A nanobody against a bacterial glycine cleavage system H protein

The surface that this nanobody covers on the glycine cleavage system H protein is assembled from several parts of the chain. It includes an aspartate-bearing loop near the amino terminus, a helical patch with exposed nonpolar side chains, a glutamate-bearing loop near a tyrosine, and the carboxy-terminal helix and tail. All structures and outcomes here are computed rather than measured, so every effect on binding is a prediction.

Target sequence: MKFTDSHEWIEIESNQTGIVGVSIFAQKELGDVVYVELPTIGKQVNEGQEVAVLESTKAAADVYSPVSGTIIAVNEMLNKAPELINQSPEKDGWIFKIGLSNPAELDLLMDSTEYQAMLNGA

Starting nanobody: DVQLVESGGGLVQPGGSLRLSCVASGFTFRHNMMGWVRQAPGKGLEWVSEIRSRGHTFYADSVKGRFAISRDNAKNTLYLQMNRLKPEDTAVYYCARGEFKRLSVEYAGQGTQVTVSS

Here is the predicted structure of the unmutated complex.
């Protein structure tokens, strides 16, 4: 699992497909998620581009793509149960899947140890 | 120890330009979102600009089109190019490191004074 400085995670599934969500830290800071604006399947995105919006009782936050690619799936359960992002942010609370167009971009992301160090101010 | 050291401020006339610098140490600069906040006399802190570790930039509406934030990860240095300065830009400018959805001044240095006056 790799992380961004904007608190998205990506897990490589297979065949250069990635699953994307927000970290445990991000959902704690955001609060109770009440609505998710999911991306359109087939959309091409650049690394760092706004892809989805999470709306909580406290705020709205953009979800940025960790990598360049094409949106190949969305978690439609979030239409019915956006709280999955709070309950299972790094598993069932996944937001979209992306087909990577530039796998080298993964090398610029943080691993779990580096991400945890960033959160702790190191 | 985490340190952020700001420099490059000064007195300029309206319409003038300045480039601020911030040298960072004590943490992995390239992994962190960085930015600038400012404090005008008698006022609270105002967010000015931020730059993600991967180079994406964001600006307050009041400075958009006039200011340009940048970073040199090899030199652990953050920059703010300020053009077409206005009296309203008069403030102490602080370099800040990112937290969730905001910048933190916990480790900001003394700041650098920018004064825009005739």
């Amino acid at each position: 699992m790799k992380f961004t400085d904007s608190h998205e995670w990506i897990e490589i599934e297979s065949n250069q497909t990635g699953i994307v969500g927000v970290s445990i830290f991000a959902q704690k800071e955001l609060g109770d998620v009440v609505y998710v604006e999911l991306p359109t399947i087939g959309k091409q995105v650049n690394e760092g581009q706004e892809v989805a919006v999470l709306e909580s009782t406290k705020a709205a936050a953009d979800v940025y793509s960790p990598v360049s690619g094409t949106i190949i799936a969305v978690n439609e359960m979030l239409n019915k149960a956006p709280e999955l992002i709070n309950q299972s942010p790094e598993k069932d609370g996944w937001i979209f899947k992306i087909g990577l167009s530039n796998p080298a971009e993964l090398d610029l992301l943080m691993d779990s140890t580096e991400y945890q160090a960033m959160l702790n101010g190191a | 120890d985490v340190q952020l050291v700001e420099s490059g401020g000064g007195l300029v006339q309206p319409g003038g330009s300045l480039r601020l610098s911030c040298v960072a140490s004590g943490f992995t600069f390239r992994h962190n979102m960085m930015g600038w906040v400012r404090q005008a006399p008698g006022k609270g802190l105002e967010w000015v600009s931020e730059i993600r570790s991967r180079g994406h930039t964001f600006y307050a509406d009041s400075v958009k089109g006039r200011f340009a934030i940048s970073r040199d990860n090899a030199k652990n240095t953050l920059y703010l190019q300020m053009n077409r300065l206005k009296p309203e830009d008069t403030a102490v400018y602080y370099c800040a490191r990112g937290e969730f959805k905001r910048l933190s001044v916990e480790y900001a240095g003394q700041g650098t004074q920018v004064t825009v006056s005739s």

Numbering runs sequentially along each chain and follows no antibody scheme. At the outset, binder Met33 and Ser53 hydrogen bond to target Asp5, binder Arg54 and His56 engage target Glu47, and binder Phe100 lies on the helical patch. Each trial alters the parent sequence, meaning the best design so far, and is judged against it.

Trial 1 changes binder Lys101 to Gln. The lysine only grazes target Ala61 and Asp62. Given this substitution, binding is expected to improve, and it is carried forward. Glutamine settles against Ala61, perhaps because a neutral amide is easier to hold close to the surface than a long, charged side chain.

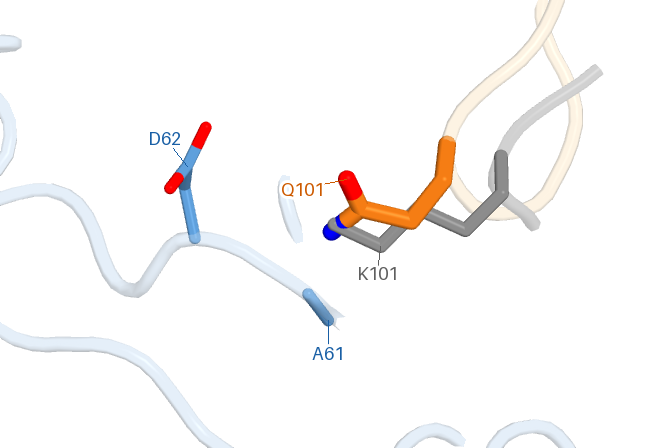
Lys101 to Gln beside target Ala61 and Asp62, with the old side chain gray, the new one orange and target residues blue. The close-ups each come from a single predicted structure, whose polar contacts are dashed; the description keeps to bonds found in a majority of the models.

Trial 2 concerns binder Phe27 to Glu, where the ring brushes target Gly121 and Ala122. The change is predicted to hurt binding severely and is dropped. No reliable binding arrangement emerges. Such marginal contacts do not explain the loss, but the ring may support the nanobody's first binding loop in a way a carboxylate cannot.

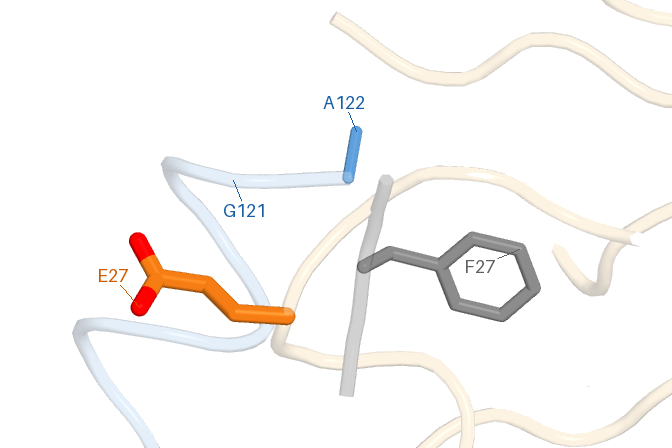
Phe27 to Glu near target Gly121 and Ala122.

Trial 3 changes binder Phe100 to Asn, replacing a ring that rests on target His7, Phe25, Ala26, Glu29 and Leu30. Modelled binding falls far below that of the parent sequence, which is retained. The variant cannot be placed on the target with confidence. A small polar amide is probably poor cover for this largely nonpolar patch.

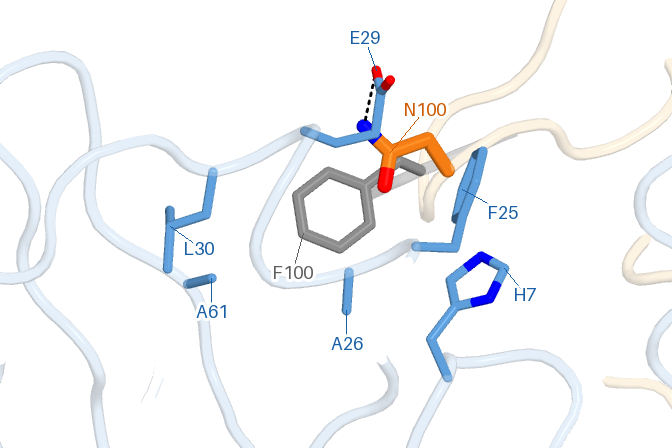
Phe100 to Asn among target His7, Phe25, Ala26, Glu29, Leu30 and Ala61.

Trial 4 changes binder Gln101 to Ser at the contact with target Ala61. Modelled with the target, the variant appears to be a much weaker binder, so glutamine stays. Its placement is uncertain, leaving no new contacts to interpret. Serine may be too short to span a gap that glutamine, and more loosely lysine, can reach across.

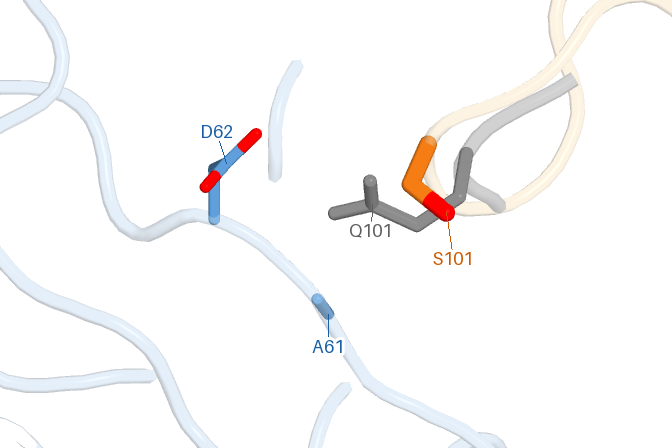
Gln101 to Ser beside target Ala61 and Asp62.

Trial 5 changes binder Arg54 to Val. The arginine forms a salt bridge with target Glu47, hydrogen bonds to the backbone of Pro66 and lies against Leu108 and Leu109. With valine in place, the nanobody is predicted to bind less well, and the change is rejected. Valine touches only Leu108, and binder His56 loses contact with target Gly48. The short hydrocarbon presumably lacks both the reach and the charge this site favors.

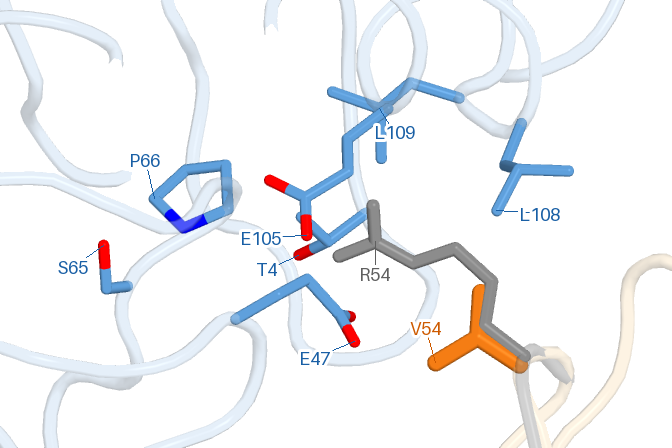
Arg54 to Val with target Glu47, Pro66, Leu108 and Leu109.

Trial 6 changes binder Glu99 to Tyr, at a position with no persistent target contact. The substitution greatly improves predicted binding and joins Gln101 in the parent sequence. Tyrosine lies against target Phe25 and Glu29 and hydrogen bonds to the latter. The gain probably comes from covering more of the helix, and perhaps also from removing a negative charge near Glu29.

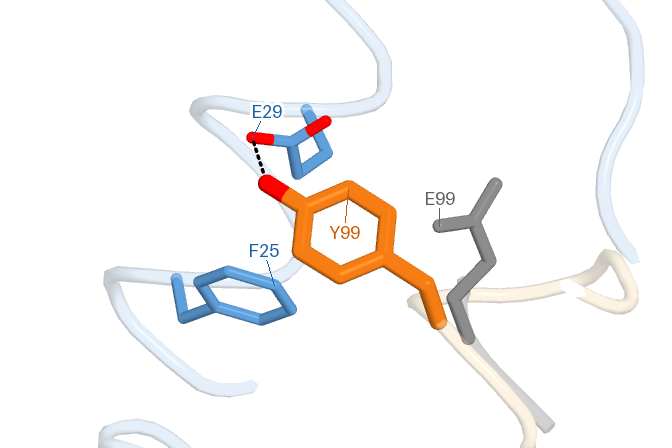
Glu99 to Tyr beside target Phe25 and Glu29.

Trial 7 combines binder Asn32 to Arg, Phe100 to Trp and Glu106 to Asp. Asn32 skims target Asp5 and Met118, Phe100 occupies the helical patch, and Glu106 has no lasting contact. Given these substitutions, stronger binding is expected, and all three are carried forward.

Arg32 lies along target Met118 and hydrogen bonds to its backbone. Trp100 keeps target His7, Ala26, Glu29 and Leu30 while exchanging Phe25 for Ala61, and Asp106 remains unengaged. Elsewhere, binder Met33 closes against target Asp5 and Ser6, and binder Phe58 meets target Tyr64. Binder Phe27 eases away from target Ala122, and binder Tyr99 loses its hydrogen bond to Glu29. The arginine and the larger ring are both plausible contributors, but their effects cannot be separated.

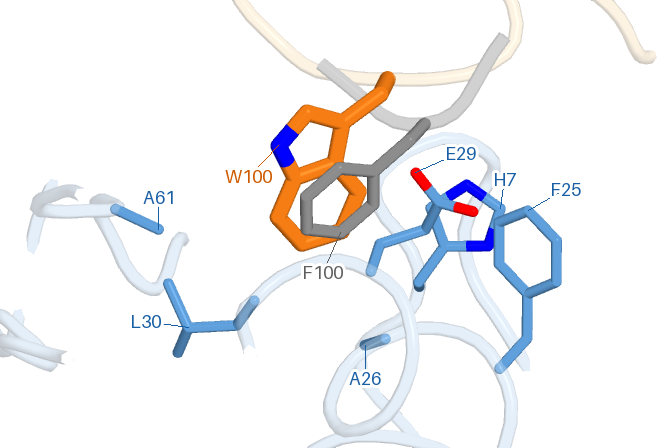
Phe100 to Trp among target His7, Phe25, Ala26, Glu29, Leu30 and Ala61.

Trial 8 concerns binder Phe58 to Leu, where the ring rests on target Tyr64. This is predicted to hurt binding and is not kept. Leucine hardly reaches the tyrosine, and a new hydrogen bond from binder Arg52 to Tyr64 does not make up the difference. A broad aromatic face seems the better partner for that ring.

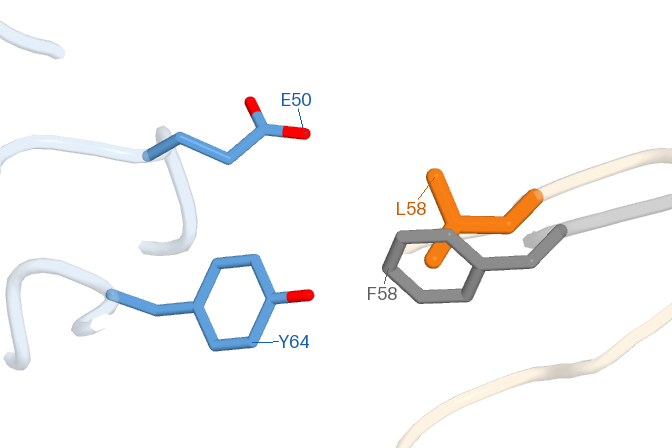
Phe58 to Leu near target Glu50 and Tyr64.

Trial 9 changes binder Arg52 to Thr, replacing a side chain that contacts both target Asp5 and Tyr64. Computed binding drops sharply relative to the parent sequence, so arginine remains. Threonine makes only glancing contact with Asp5 and none with Tyr64. It is probably too short to bridge them, and it offers no positive charge near the aspartate.

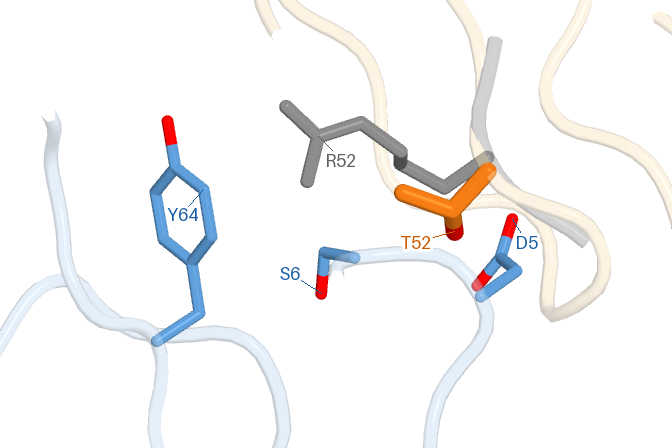
Arg52 to Thr with target Asp5, Ser6 and Tyr64.

Trial 10 combines binder Phe27 to Ser, Thr28 to Ile and Met33 to Asp. Phe27 grazes target Gly121 and Ala122, Thr28 grazes Ala122, and Met33 rests on target Asp5 and Ser6 while its backbone hydrogen bonds to Asp5. The modelled variant appears to be a far weaker binder and is discarded. No dependable complex results. Repulsion between the new aspartate and Asp5 is one possible cause, and loss of loop support from Phe27 is another, but neither is isolated here.

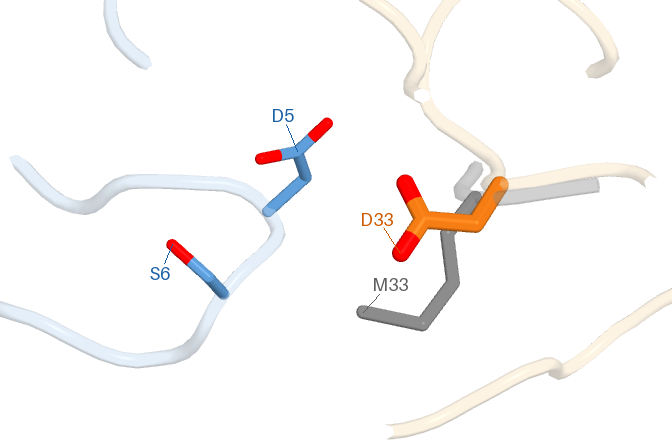
Met33 to Asp beside target Asp5 and Ser6.

Trial 11 changes binder Tyr99 to Glu. The tyrosine covers target Phe25 and Glu29, and its backbone hydrogen bonds to target His7. With glutamate restored, the nanobody is expected to bind much less well, so tyrosine stays. The backbone bond and the Phe25 contact survive, but the Glu29 contact disappears and binder Trp100 loses target Leu30. Since the tyrosine's hydrogen bond to Glu29 is already absent from the parent sequence, its value likely lies in ring packing and in avoiding like charges.

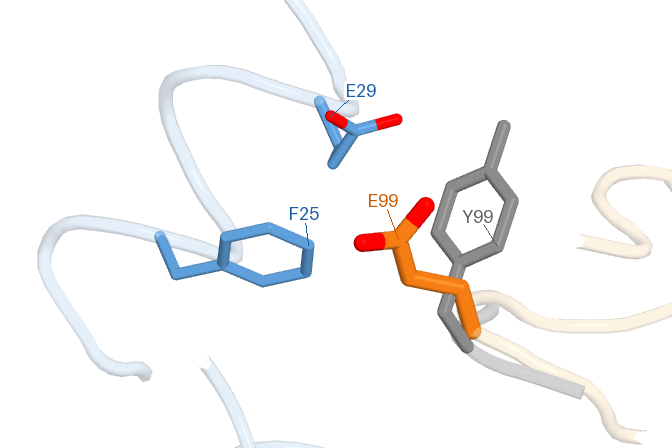
Tyr99 to Glu beside target Phe25 and Glu29.

Trial 12 combines binder Arg32 to Glu, Arg54 to Met and Tyr99 to Leu. Arg32 holds target Met118, Arg54 engages target Glu47, Pro66 and Leu109, and the Tyr99 ring covers target Phe25 and Glu29. Together the substitutions greatly weaken predicted binding, and none is kept.

Glu32 only brushes target Asp5 and Met118. Met54 touches target Glu47 and Leu108 without the arginine's polar bonds, and Leu99 retains just the backbone bond to target His7. Binder Gln101 gains contact with target Tyr64. Interactions are lost at all three altered sites, so no single substitution can be blamed.

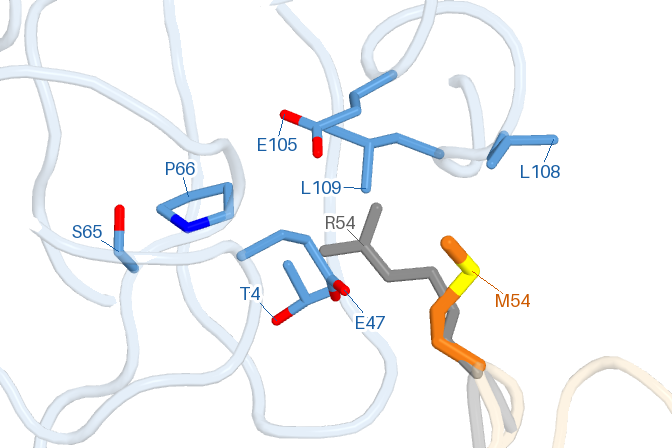
Arg54 to Met with target Glu47, Pro66, Leu108 and Leu109.

Trial 13 changes binder Arg54 to Phe, where arginine pairs with target Glu47, bonds to the Pro66 backbone and touches Leu109. Given this substitution, diminished binding is expected, and the parent sequence stands. The ring contacts target Glu47, Leu108 and Leu109 but makes neither polar bond. Binder His56 also loses a hydrogen bond to Glu47, and binder Trp100 loses target Leu30. Read alongside valine and methionine, this suggests that nonpolar bulk cannot replace the guanidinium group.

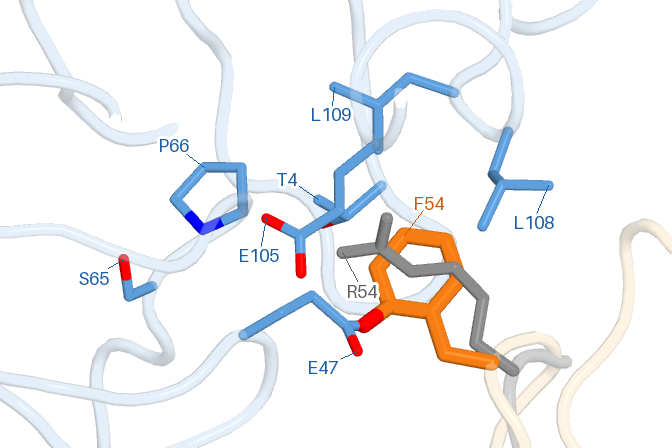
Arg54 to Phe with target Glu47, Pro66, Leu108 and Leu109.

Trial 14 concerns binder Ser53 to Thr. The serine sits against target Asp5, hydrogen bonding through both backbone and side chain. The change is predicted to hurt binding and is set aside. Threonine preserves those interactions, and binder Arg54 gains target Leu108. However, binder Met33 loses its bond and packing with Asp5, and binder Arg32 loses its bond to target Met118. The extra methyl group may nudge the neighboring loop out of position.

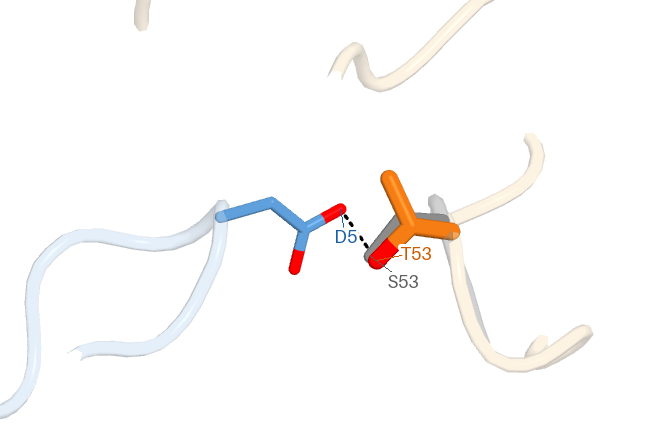
Ser53 to Thr beside target Asp5.

Trial 15 changes binder Arg52 to Leu, at the position spanning target Asp5 and Tyr64. Predicted binding is far below that of the parent sequence, which is retained. Leucine keeps Tyr64 but meets target Ser6 in place of Asp5. Binder Arg32 loses its bond to target Met118, and binder Tyr99 loses target Phe25. As with threonine, the missing length and positive charge probably matter, and touching the tyrosine seems insufficient.

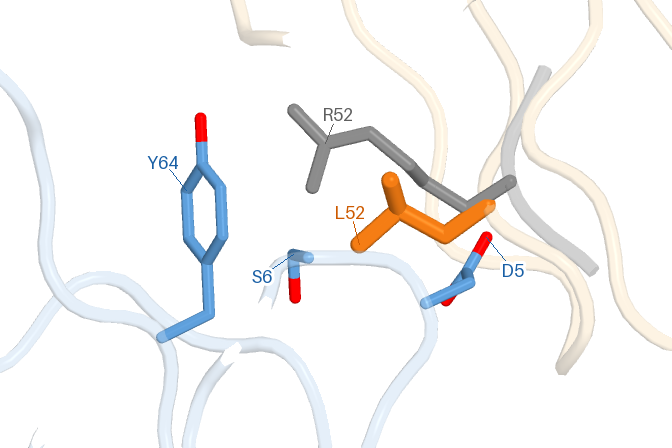
Arg52 to Leu with target Asp5, Ser6 and Tyr64.

Trial 16 combines binder Arg52 to Trp, Ser53 to Arg and Phe58 to Gly. Arg52 spans target Asp5 and Tyr64, Ser53 bonds to Asp5, and Phe58 rests on Tyr64. The modelled variant appears to bind far more weakly and is rejected. Its position on the target is unresolved. Crowding around Asp5 and loss of the ring beside Tyr64 could both contribute, though their shares are unknown.

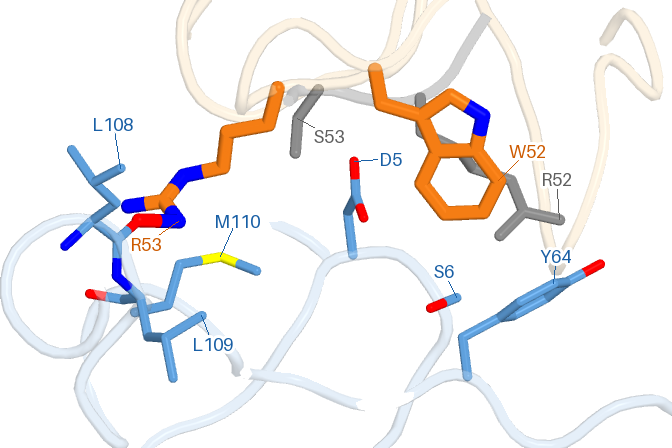
Ser53 to Arg and Arg52 to Trp with target Asp5, Ser6, Tyr64, Leu108, Leu109 and Met110.

The best design overall is the one from trial 7. It carries Asn32 to Arg, Glu99 to Tyr, Phe100 to Trp, Lys101 to Gln and Glu106 to Asp. It is predicted to bind far better than the starting nanobody, and its interface is modelled with confidence.

Final nanobody: DVQLVESGGGLVQPGGSLRLSCVASGFTFRHRMMGWVRQAPGKGLEWVSEIRSRGHTFYADSVKGRFAISRDNAKNTLYLQMNRLKPEDTAVYYCARGYWQRLSVDYAGQGTQVTVSS

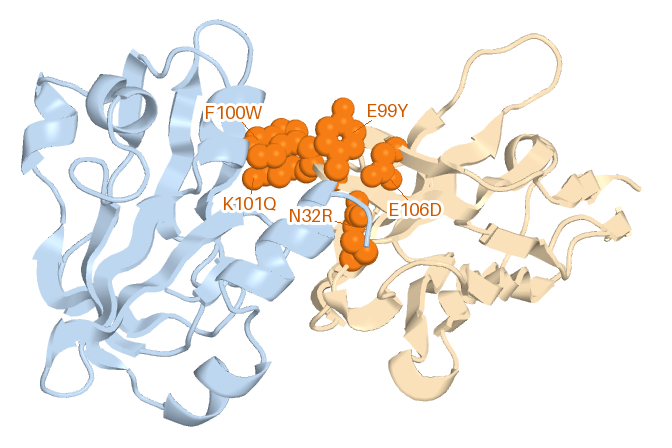
The whole final complex, with the target pale blue, the binder pale orange and side chains that differ from the start shown as orange spheres.

Against this target, the predictions favor aromatic side chains at binder positions 99 and 100, covering the helix that bears target Phe25, Ala26, Glu29 and Leu30. Beside them they favor Gln101, which in the final model rests on target Ala61 and hydrogen bonds to the Asp62 backbone. The acidic loops suit long, positive side chains and small hydrogen bond donors: binder Arg54, accompanied by His56, at target Glu47, and binder Arg52 and Ser53, accompanied by Met33, at target Asp5. Binder Phe58 supplies a ring for target Tyr64. Binder His31 and Arg32 cover target Met110, Glu114 and Met118, although His31 is untested and Arg32, like Trp100, is supported only as part of a combination.

The predictions disfavor an acidic residue at binder position 99, small polar residues at 100 and 101, uncharged replacements for the arginines at 52 and 54, and added bulk at 53. They also argue against removing the rings at 58 and 27, even though the latter scarcely meets the target.